# Mutating an antibody against a Bacillus helix-turn-helix protein

The target is a helix-turn-helix domain-containing protein from Bacillus, or possibly one domain of it.

Target sequence: MGKQFEELAKEALQRKKYAMERDNGLSGNAPIPHDLWRRLIPIAREYEKGNVAIAQLYTYLLAYVNGRSDNDRYMSAFPSTDKIAEETGIGRNRIARLANVLEAVGLLETAYDYTLSRRNKLYYPQYYSELSEGEIRRRLDDLYGQSP

Starting antibody Fv, with heavy (H:) and light (L:) chains each numbered sequentially: VH: DVQLQESGPSLVKPSQTLSLTCSVTGDSIAYSAWSWIRKFPGNRLEYMGYVDPEGVTFYNPSLKSRISITRDTSKNQYYLDLNSVTTEDTATYYCANGRLYYWGQGTLVTVSA VL: DIVLTQSPATLSVTPGNSVSLSCRASQSILPNLHWYQQKSHESPRLLIKFAAKLESGIPSRFSGSGSGTDFTLSINSVETEDFGMYFCQQGISLPYTFGGGTKLEIK

Backbone model:
Amino acid sequence: MGKQFEELAKEALQRKKYAMERDNGLSGNAPIPHDLWRRLIPIAREYEKGNVAIAQLYTYLLAYVNGRSDNDRYMSAFPSTDKIAEETGIGRNRIARLANVLEAVGLLETAYDYTLSRRNKLYYPQYYSELSEGEIRRRLDDLYGQSP
Amino acid sequence: DVQLQESGPSLVKPSQTLSLTCSVTGDSIAYSAWSWIRKFPGNRLEYMGYVDPEGVTFYNPSLKSRISITRDTSKNQYYLDLNSVTTEDTATYYCANGRLYYWGQGTLVTVSA
Amino acid sequence: DIVLTQSPATLSVTPGNSVSLSCRASQSILPNLHWYQQKSHESPRLLIKFAAKLESGIPSRFSGSGSGTDFTLSINSVETEDFGMYFCQQGISLPYTFGGGTKLEIK
Repeated sequence: MGKQFEELAKEALQRKKYAMERDNGLSGNAPIPHDLWRRLIPIAREYEKGNVAIAQLYTYLLAYVNGRSDNDRYMSAFPSTDKIAEETGIGRNRIARLANVLEAVGLLETAYDYTLSRRNKLYYPQYYSELSEGEIRRRLDDLYGQSP
Repeated sequence: DVQLQESGPSLVKPSQTLSLTCSVTGDSIAYSAWSWIRKFPGNRLEYMGYVDPEGVTFYNPSLKSRISITRDTSKNQYYLDLNSVTTEDTATYYCANGRLYYWGQGTLVTVSA
Repeated sequence: DIVLTQSPATLSVTPGNSVSLSCRASQSILPNLHWYQQKSHESPRLLIKFAAKLESGIPSRFSGSGSGTDFTLSINSVETEDFGMYFCQQGISLPYTFGGGTKLEIK
């Protein structure tokens, strides 16, 4: 009886190990920080309950990072706003706000590629937030124009 | 605010292990990556490595497996061990967050007989 | 490893004048270039992320430009507190690497 559960647990561990070792390119996996759900989303939702949708945008951007075979440093993703809206179902009006919230909680950096005739937006999803809670709240206060 | 403070010996003899502690206050170390960097005399900076929230490490190949970075989330500390040091390891050692946005004060470690 | 070459090694400037510091990468790093200031007996301070994004709390006289391989840090109207070392760092590939630094000193 206890041995049956031990064998099931052993099998689950082997499946996890296999998935994590196979491929981190287009068919691979991207880790999701525990912090996203345990701390960052709760803080962001103090300002606006719909901020739970940063999980959708964040995971979408992770899947669009080219060169997923790089170590733990993400390369840029650059889908257009129209493509993000089409593929996620997030309304166009909300994408910029949600990206700003992701940036404020430390899971996204954005930049522009000035080598093109038009400035293209680059998204750099971060593997971890490297901001303190105080800095996160200060950035969210600035974004919303007040504390929650 | 998060503050990082390095601690450890300022003098280490050749062939010994250099062991440093970074004490982090103002936030938990459990949810992000944490780095060590050193600055040699002459102002050359070298990234040494990190430990991530899952305990997975990256080490600069230049350190040839002499390096170990570990953490203790219950103490909110992470550590550097550098084995078999020589005088070439004399440097100021810094702890920092994973992306190097904020750094500790730094501690000078001299390797001398 | 990606090599970052900073020039000049030393810049002497009278306060109130403007300067530009150069960082060149051995391969394209797009905008993944960050700038730090380090004053004597202090830790490095982040000035600019991703070539041009000014870090919160950094004076607006600092700016950055460039992409690909050639990057510039500009200081408009240098103030006395700006003297010290400046480093560039690439953040695209492990191990992260730093430039050799530019010392900004009073003329």

Nothing here was tested at the bench, so all structures and changes in binding are computed predictions.

## H:Y101R

The first mutant placed arginine at H:Tyr101, a CDR-H3 residue that hydrogen-bonded to the target's Glu109 (residues without a prefix belong to the target). Predicted affinity decreased, and the starting design remained the incumbent.

No reliable bound structure emerged. Arginine might seem a natural partner for glutamate, but losing the ring, or adding positive charge near Arg139, may have outweighed that attraction.

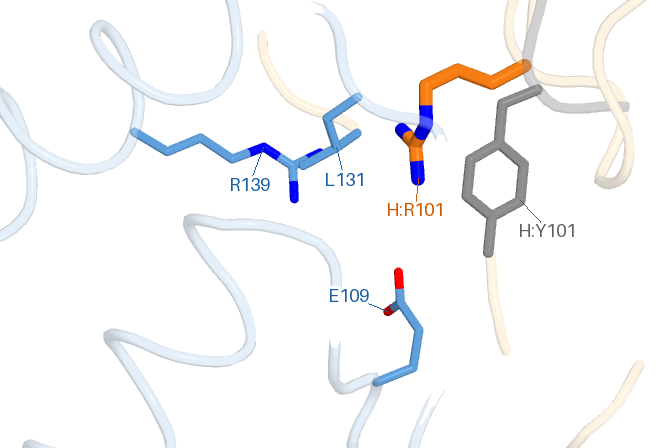
H:Y101R near Glu109, Leu131 and Arg139, with the old side chain in gray, the new one in orange and target residues in blue. Here and below, any dashes link polar atoms that lie close in one sampled model; the discussion ignores those that don't recur across predictions.

## L:K53Y

In CDR-L2, L:Lys53 formed salt bridges with Glu103 and Glu109 and hydrogen-bonded to the Thr110 backbone. With tyrosine there, the mutant was expected to be a much weaker binder and was dropped.

Its position on the target was uncertain. A neutral ring cannot form salt bridges, which probably left this acidic patch short of a partner.

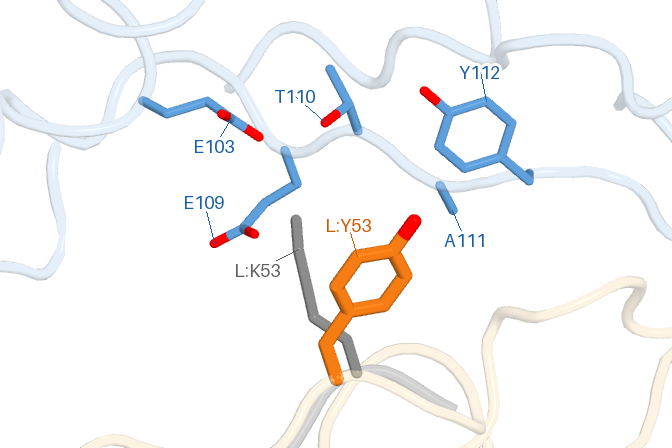
L:K53Y beside Glu103, Glu109 and Thr110.

## L:L94K + L:Y96L

These mutations both fell in CDR-L3, where L:Leu94 grazed Asp72 and Arg73 and L:Tyr96 had no lasting contact with the target. Predicted affinity increased, making the double mutant the incumbent.

Neither new side chain touched the target consistently. Elsewhere, H:Tyr101 gained packing against Leu131, and L:Ser67 a hydrogen bond to Asp113. The effect may have been indirect, and neither mutation can be credited individually.

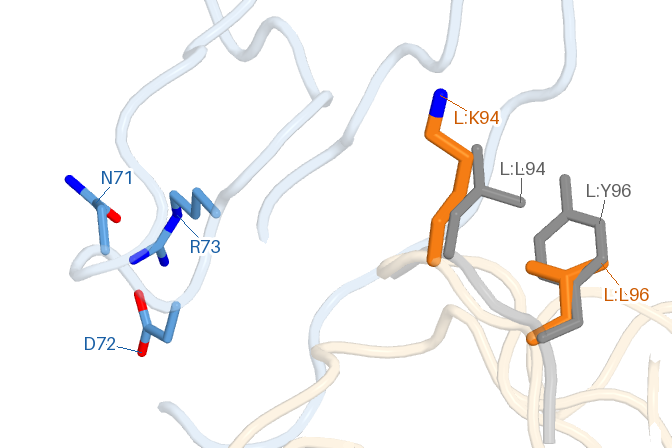
L:L94K + L:Y96L with Asn71, Asp72 and Arg73.

## L:L30F

Phenylalanine replaced L:Leu30, a CDR-L1 residue that brushed Ser76, Asp113, Leu122 and Tyr124. A sharp decrease in predicted affinity followed, so leucine stayed.

The complex could not be modelled with confidence. A bulky, rigid ring may have crowded this part of the interface.

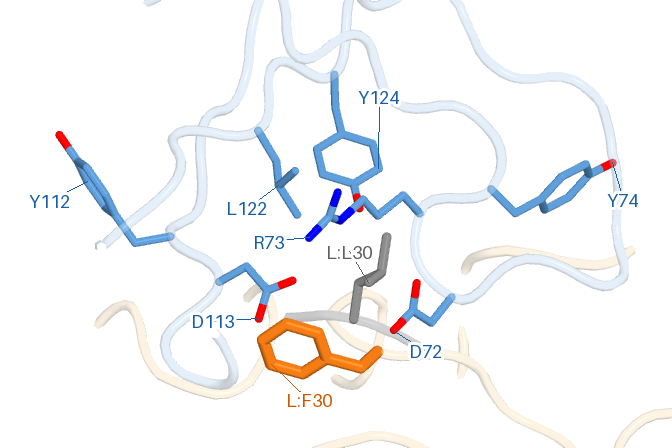
L:L30F near Asp113, Leu122 and Tyr124.

## H:L100F

H:Leu100 sat in CDR-H3 without steadily touching the target. Changing it to phenylalanine left predicted affinity essentially unchanged, and the incumbent stood.

The ring found no regular partner on the target either. Next door, H:Arg99 gained packing on Glu109 but lost a hydrogen bond to the Tyr128 backbone, while L:Ser67 lost its bond to Asp113. These shifts may have roughly cancelled.

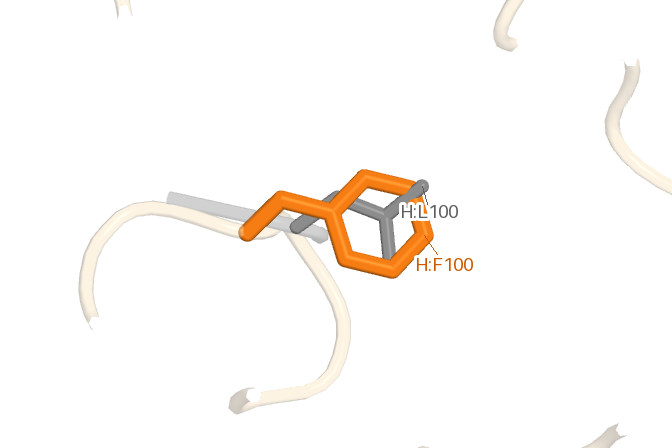
H:L100F, with no target residue close enough to draw.

## L:F50L

The ring of L:Phe50, in CDR-L2, lay against the strand residues Glu109, Ala111 and Tyr124. The leucine mutant was expected to be a far weaker binder and was set aside.

It yielded no dependable binding geometry. Leucine is also hydrophobic, but probably could not cover the strands as a broad, flat ring did.

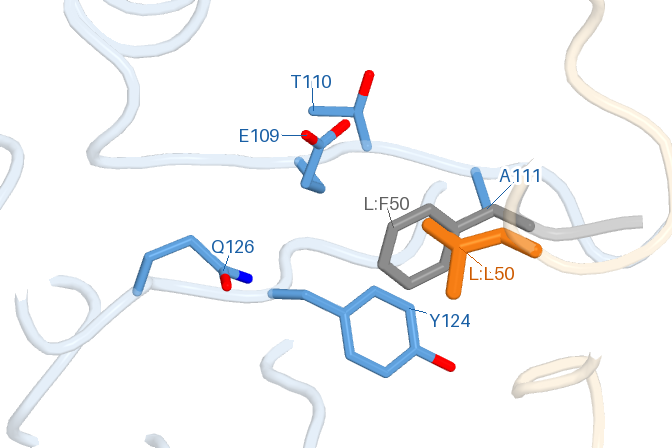
L:F50L beside Glu109, Ala111 and Tyr124.

## H:P53M

This mutant swapped H:Pro53, which rested on Tyr128 from CDR-H2, for methionine. Predicted affinity decreased steeply, and proline was retained.

How the mutant would dock was unclear. Proline restrains a loop and stacks well on aromatic rings, and a long, flexible side chain may have sacrificed both advantages.

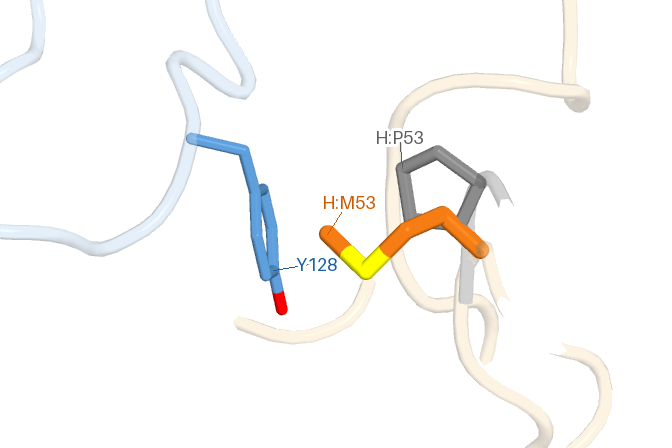
H:P53M next to Tyr128.

## L:F50K

Lysine was next to replace L:Phe50 and its packing on Glu109, Ala111 and Tyr124. The result was expected to be a much weaker binder than the incumbent and was discarded.

Again, no trustworthy complex was obtained, despite the chance of pairing with Glu109. Together with the leucine mutant, this suggested that the site depended on aromatic shape.

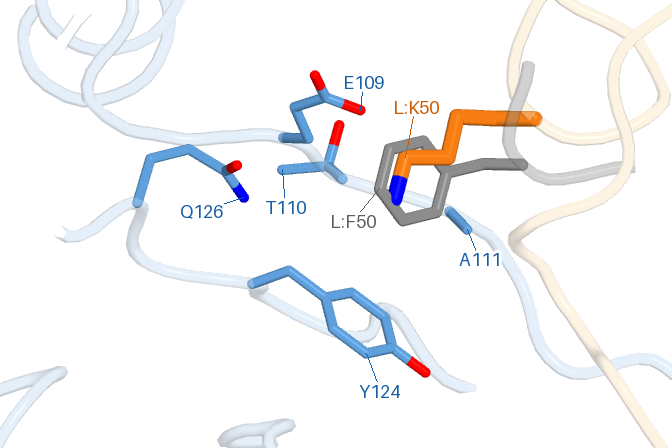
L:F50K beside Glu109, Ala111 and Tyr124.

## H:Y31R

H:Tyr31, in CDR-H1, packed against Asp35 on a target helix. Substituting arginine increased predicted affinity, and this mutant took over as the incumbent.

H:Arg31 packed on Asp35 and Arg39, despite sharing the latter's charge. L:Glu55 gained a salt bridge with Arg139, while H:Asp52 lost its hold on Tyr128 and H:Arg99 lost a hydrogen bond to the Gly106 backbone. Attraction to Asp35 may have helped, but these mixed changes offered no clear explanation.

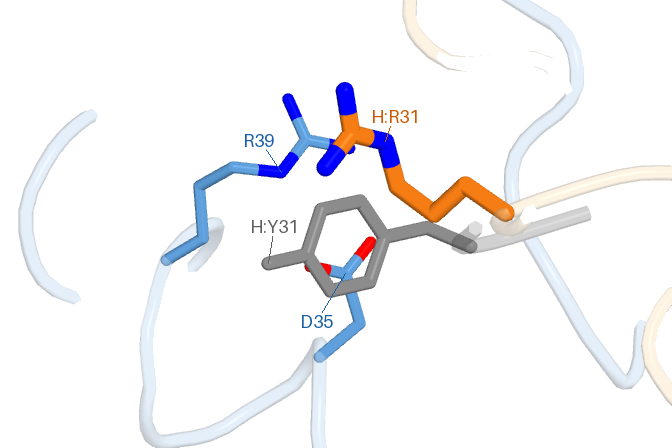
H:Y31R with Asp35 and Arg39.

## L:L30G

In the incumbent, L:Leu30 now packed on Asp113, and glycine removed that side chain altogether. Expected to be a stronger binder, the mutant became the new incumbent.

L:Gly30 only skimmed Asp72 and Asp113, while H:Arg31 gained a salt bridge with Asp35. Given the phenylalanine result, less bulk probably suited this acidic spot, perhaps letting the loop settle more comfortably.

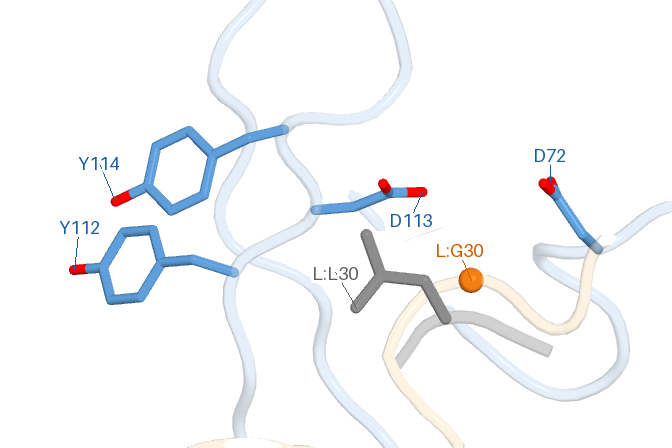
L:L30G near Asp72, Tyr112 and Asp113.

## L:N32L

L:Asn32 of CDR-L1 both packed on Tyr124 and hydrogen-bonded to it. Predicted affinity decreased when it became leucine, so the mutation was not kept.

Leucine preserved the packing but could not make the hydrogen bond, the likeliest cause. H:Arg31 also lost its salt bridge, H:Arg99 its packing on Glu109, and H:Tyr102 its bond to the Ser132 backbone. A new salt bridge from H:Arg99 to Glu130 and packing of L:Pro31 on Tyr124 apparently did not compensate.

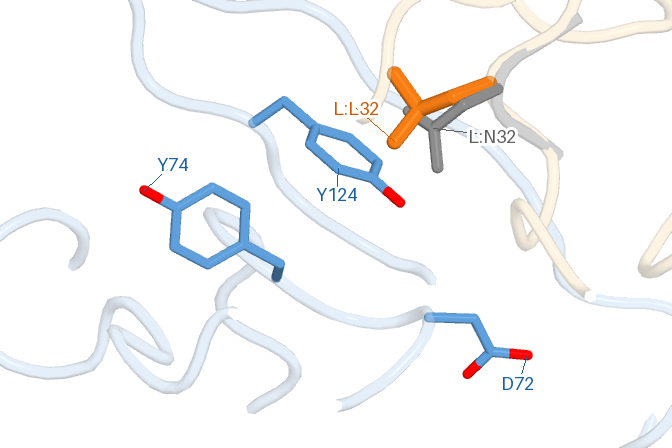
L:N32L beside Asp72, Tyr74 and Tyr124.

## H:A33P

Proline was introduced at H:Ala33, a CDR-H1 residue lying against Tyr128. Predicted affinity increased, and the mutation joined the incumbent.

H:Pro33 kept that contact. H:Tyr101 gained packing on Glu130 and L:Pro31 on Tyr124, although the salt bridge between H:Arg31 and Asp35 disappeared. Proline may have stiffened the loop while offering Tyr128 a better stacking surface.

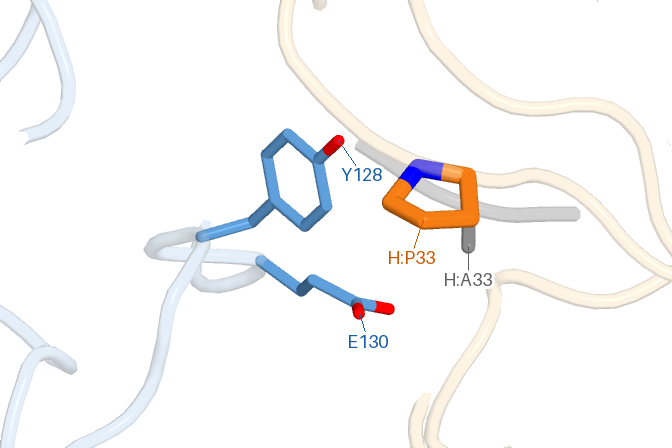
H:A33P with Tyr128 and Glu130.

## H:G98Y

H:Gly98, in CDR-H3, hydrogen-bonded to Glu130 through its backbone. The tyrosine mutant was expected to be neither a stronger nor a weaker binder, and glycine stayed.

The backbone bond survived, the ring packed on Glu130, and H:Arg31 regained its salt bridge. There was evidently room for tyrosine, but the added contacts brought no clear predicted benefit.

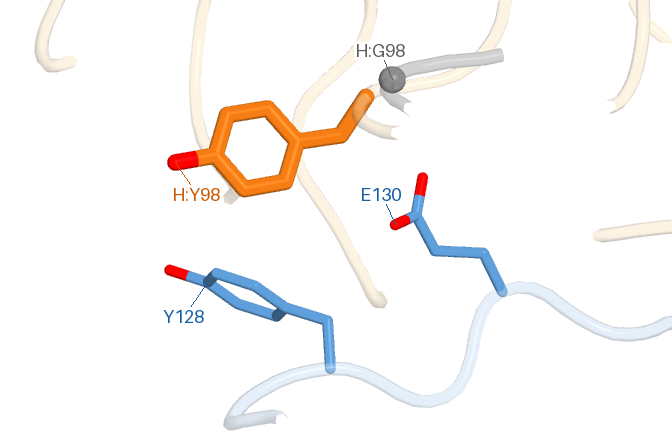
H:G98Y near Tyr128 and Glu130.

## L:P31F

L:Pro31 in CDR-L1 nestled against Ala111, Leu122 and Tyr124. Replacing it with phenylalanine decreased predicted affinity, leaving the incumbent in place.

The ring kept Ala111 and Leu122 and reached Tyr112 and Asp113, but no longer packed on Tyr124. H:Ser32 and H:Tyr101 lost their packing on Glu130, as did L:Ser28 on Asp72. The larger residue may have nudged the antibody out of register.

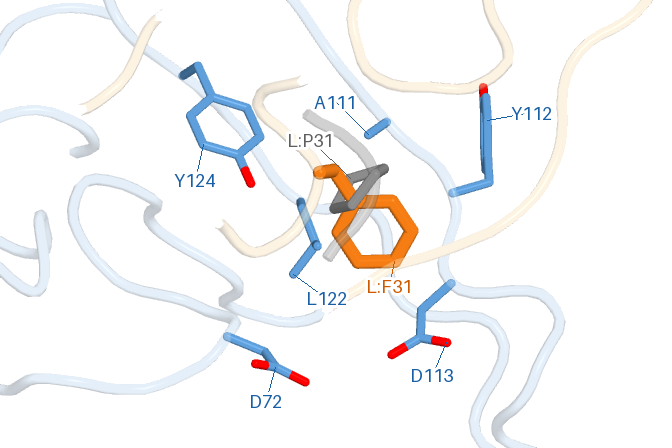
L:P31F among Ala111, Tyr112, Asp113, Leu122 and Tyr124.

## The resulting design

The best design combined H:Y31R + H:A33P + L:L30G + L:L94K + L:Y96L. It had a confidently modelled interface and was expected to be a much stronger binder than the starting antibody.

Final sequence: VH: DVQLQESGPSLVKPSQTLSLTCSVTGDSIARSPWSWIRKFPGNRLEYMGYVDPEGVTFYNPSLKSRISITRDTSKNQYYLDLNSVTTEDTATYYCANGRLYYWGQGTLVTVSA VL: DIVLTQSPATLSVTPGNSVSLSCRASQSIGPNLHWYQQKSHESPRLLIKFAAKLESGIPSRFSGSGSGTDFTLSINSVETEDFGMYFCQQGISKPLTFGGGTKLEIK

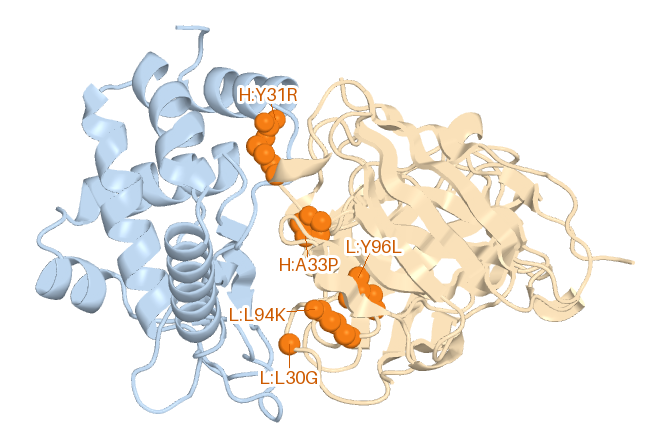
The whole final complex, with the target in pale blue, the antibody in pale orange and side chains that differ from the start as orange spheres.

## What this target wants

On the target's strands, the predictions favor an aromatic ring at L:50, a compact proline at L:31 and a hydrogen-bonding asparagine at L:32, all meeting Tyr124. The acidic patch of Glu103 and Glu109 is best matched by positive charge, supplied by L:Lys53 and, at Glu109, also by L:Lys49 and H:Arg99, which were never varied.

Along the loop from Tyr128 to Ser132, they favor prolines at H:33 and H:53 against Tyr128, and tyrosine over arginine at H:101. CDR-H3 holds Glu130 partly through backbone hydrogen bonds. Arginine is preferred to tyrosine at H:31, and glycine to larger residues at L:30. The pair L:Lys94 and L:Leu96 is also favored, without steady contact of its own.

The predictions argue against added bulk at L:30, L:31 or H:53, and against giving up the ring at L:50, the charge at L:53 or the hydrogen bond at L:32. Aromatic substitutions at H:98 and H:100 appear tolerated but offer no expected gain.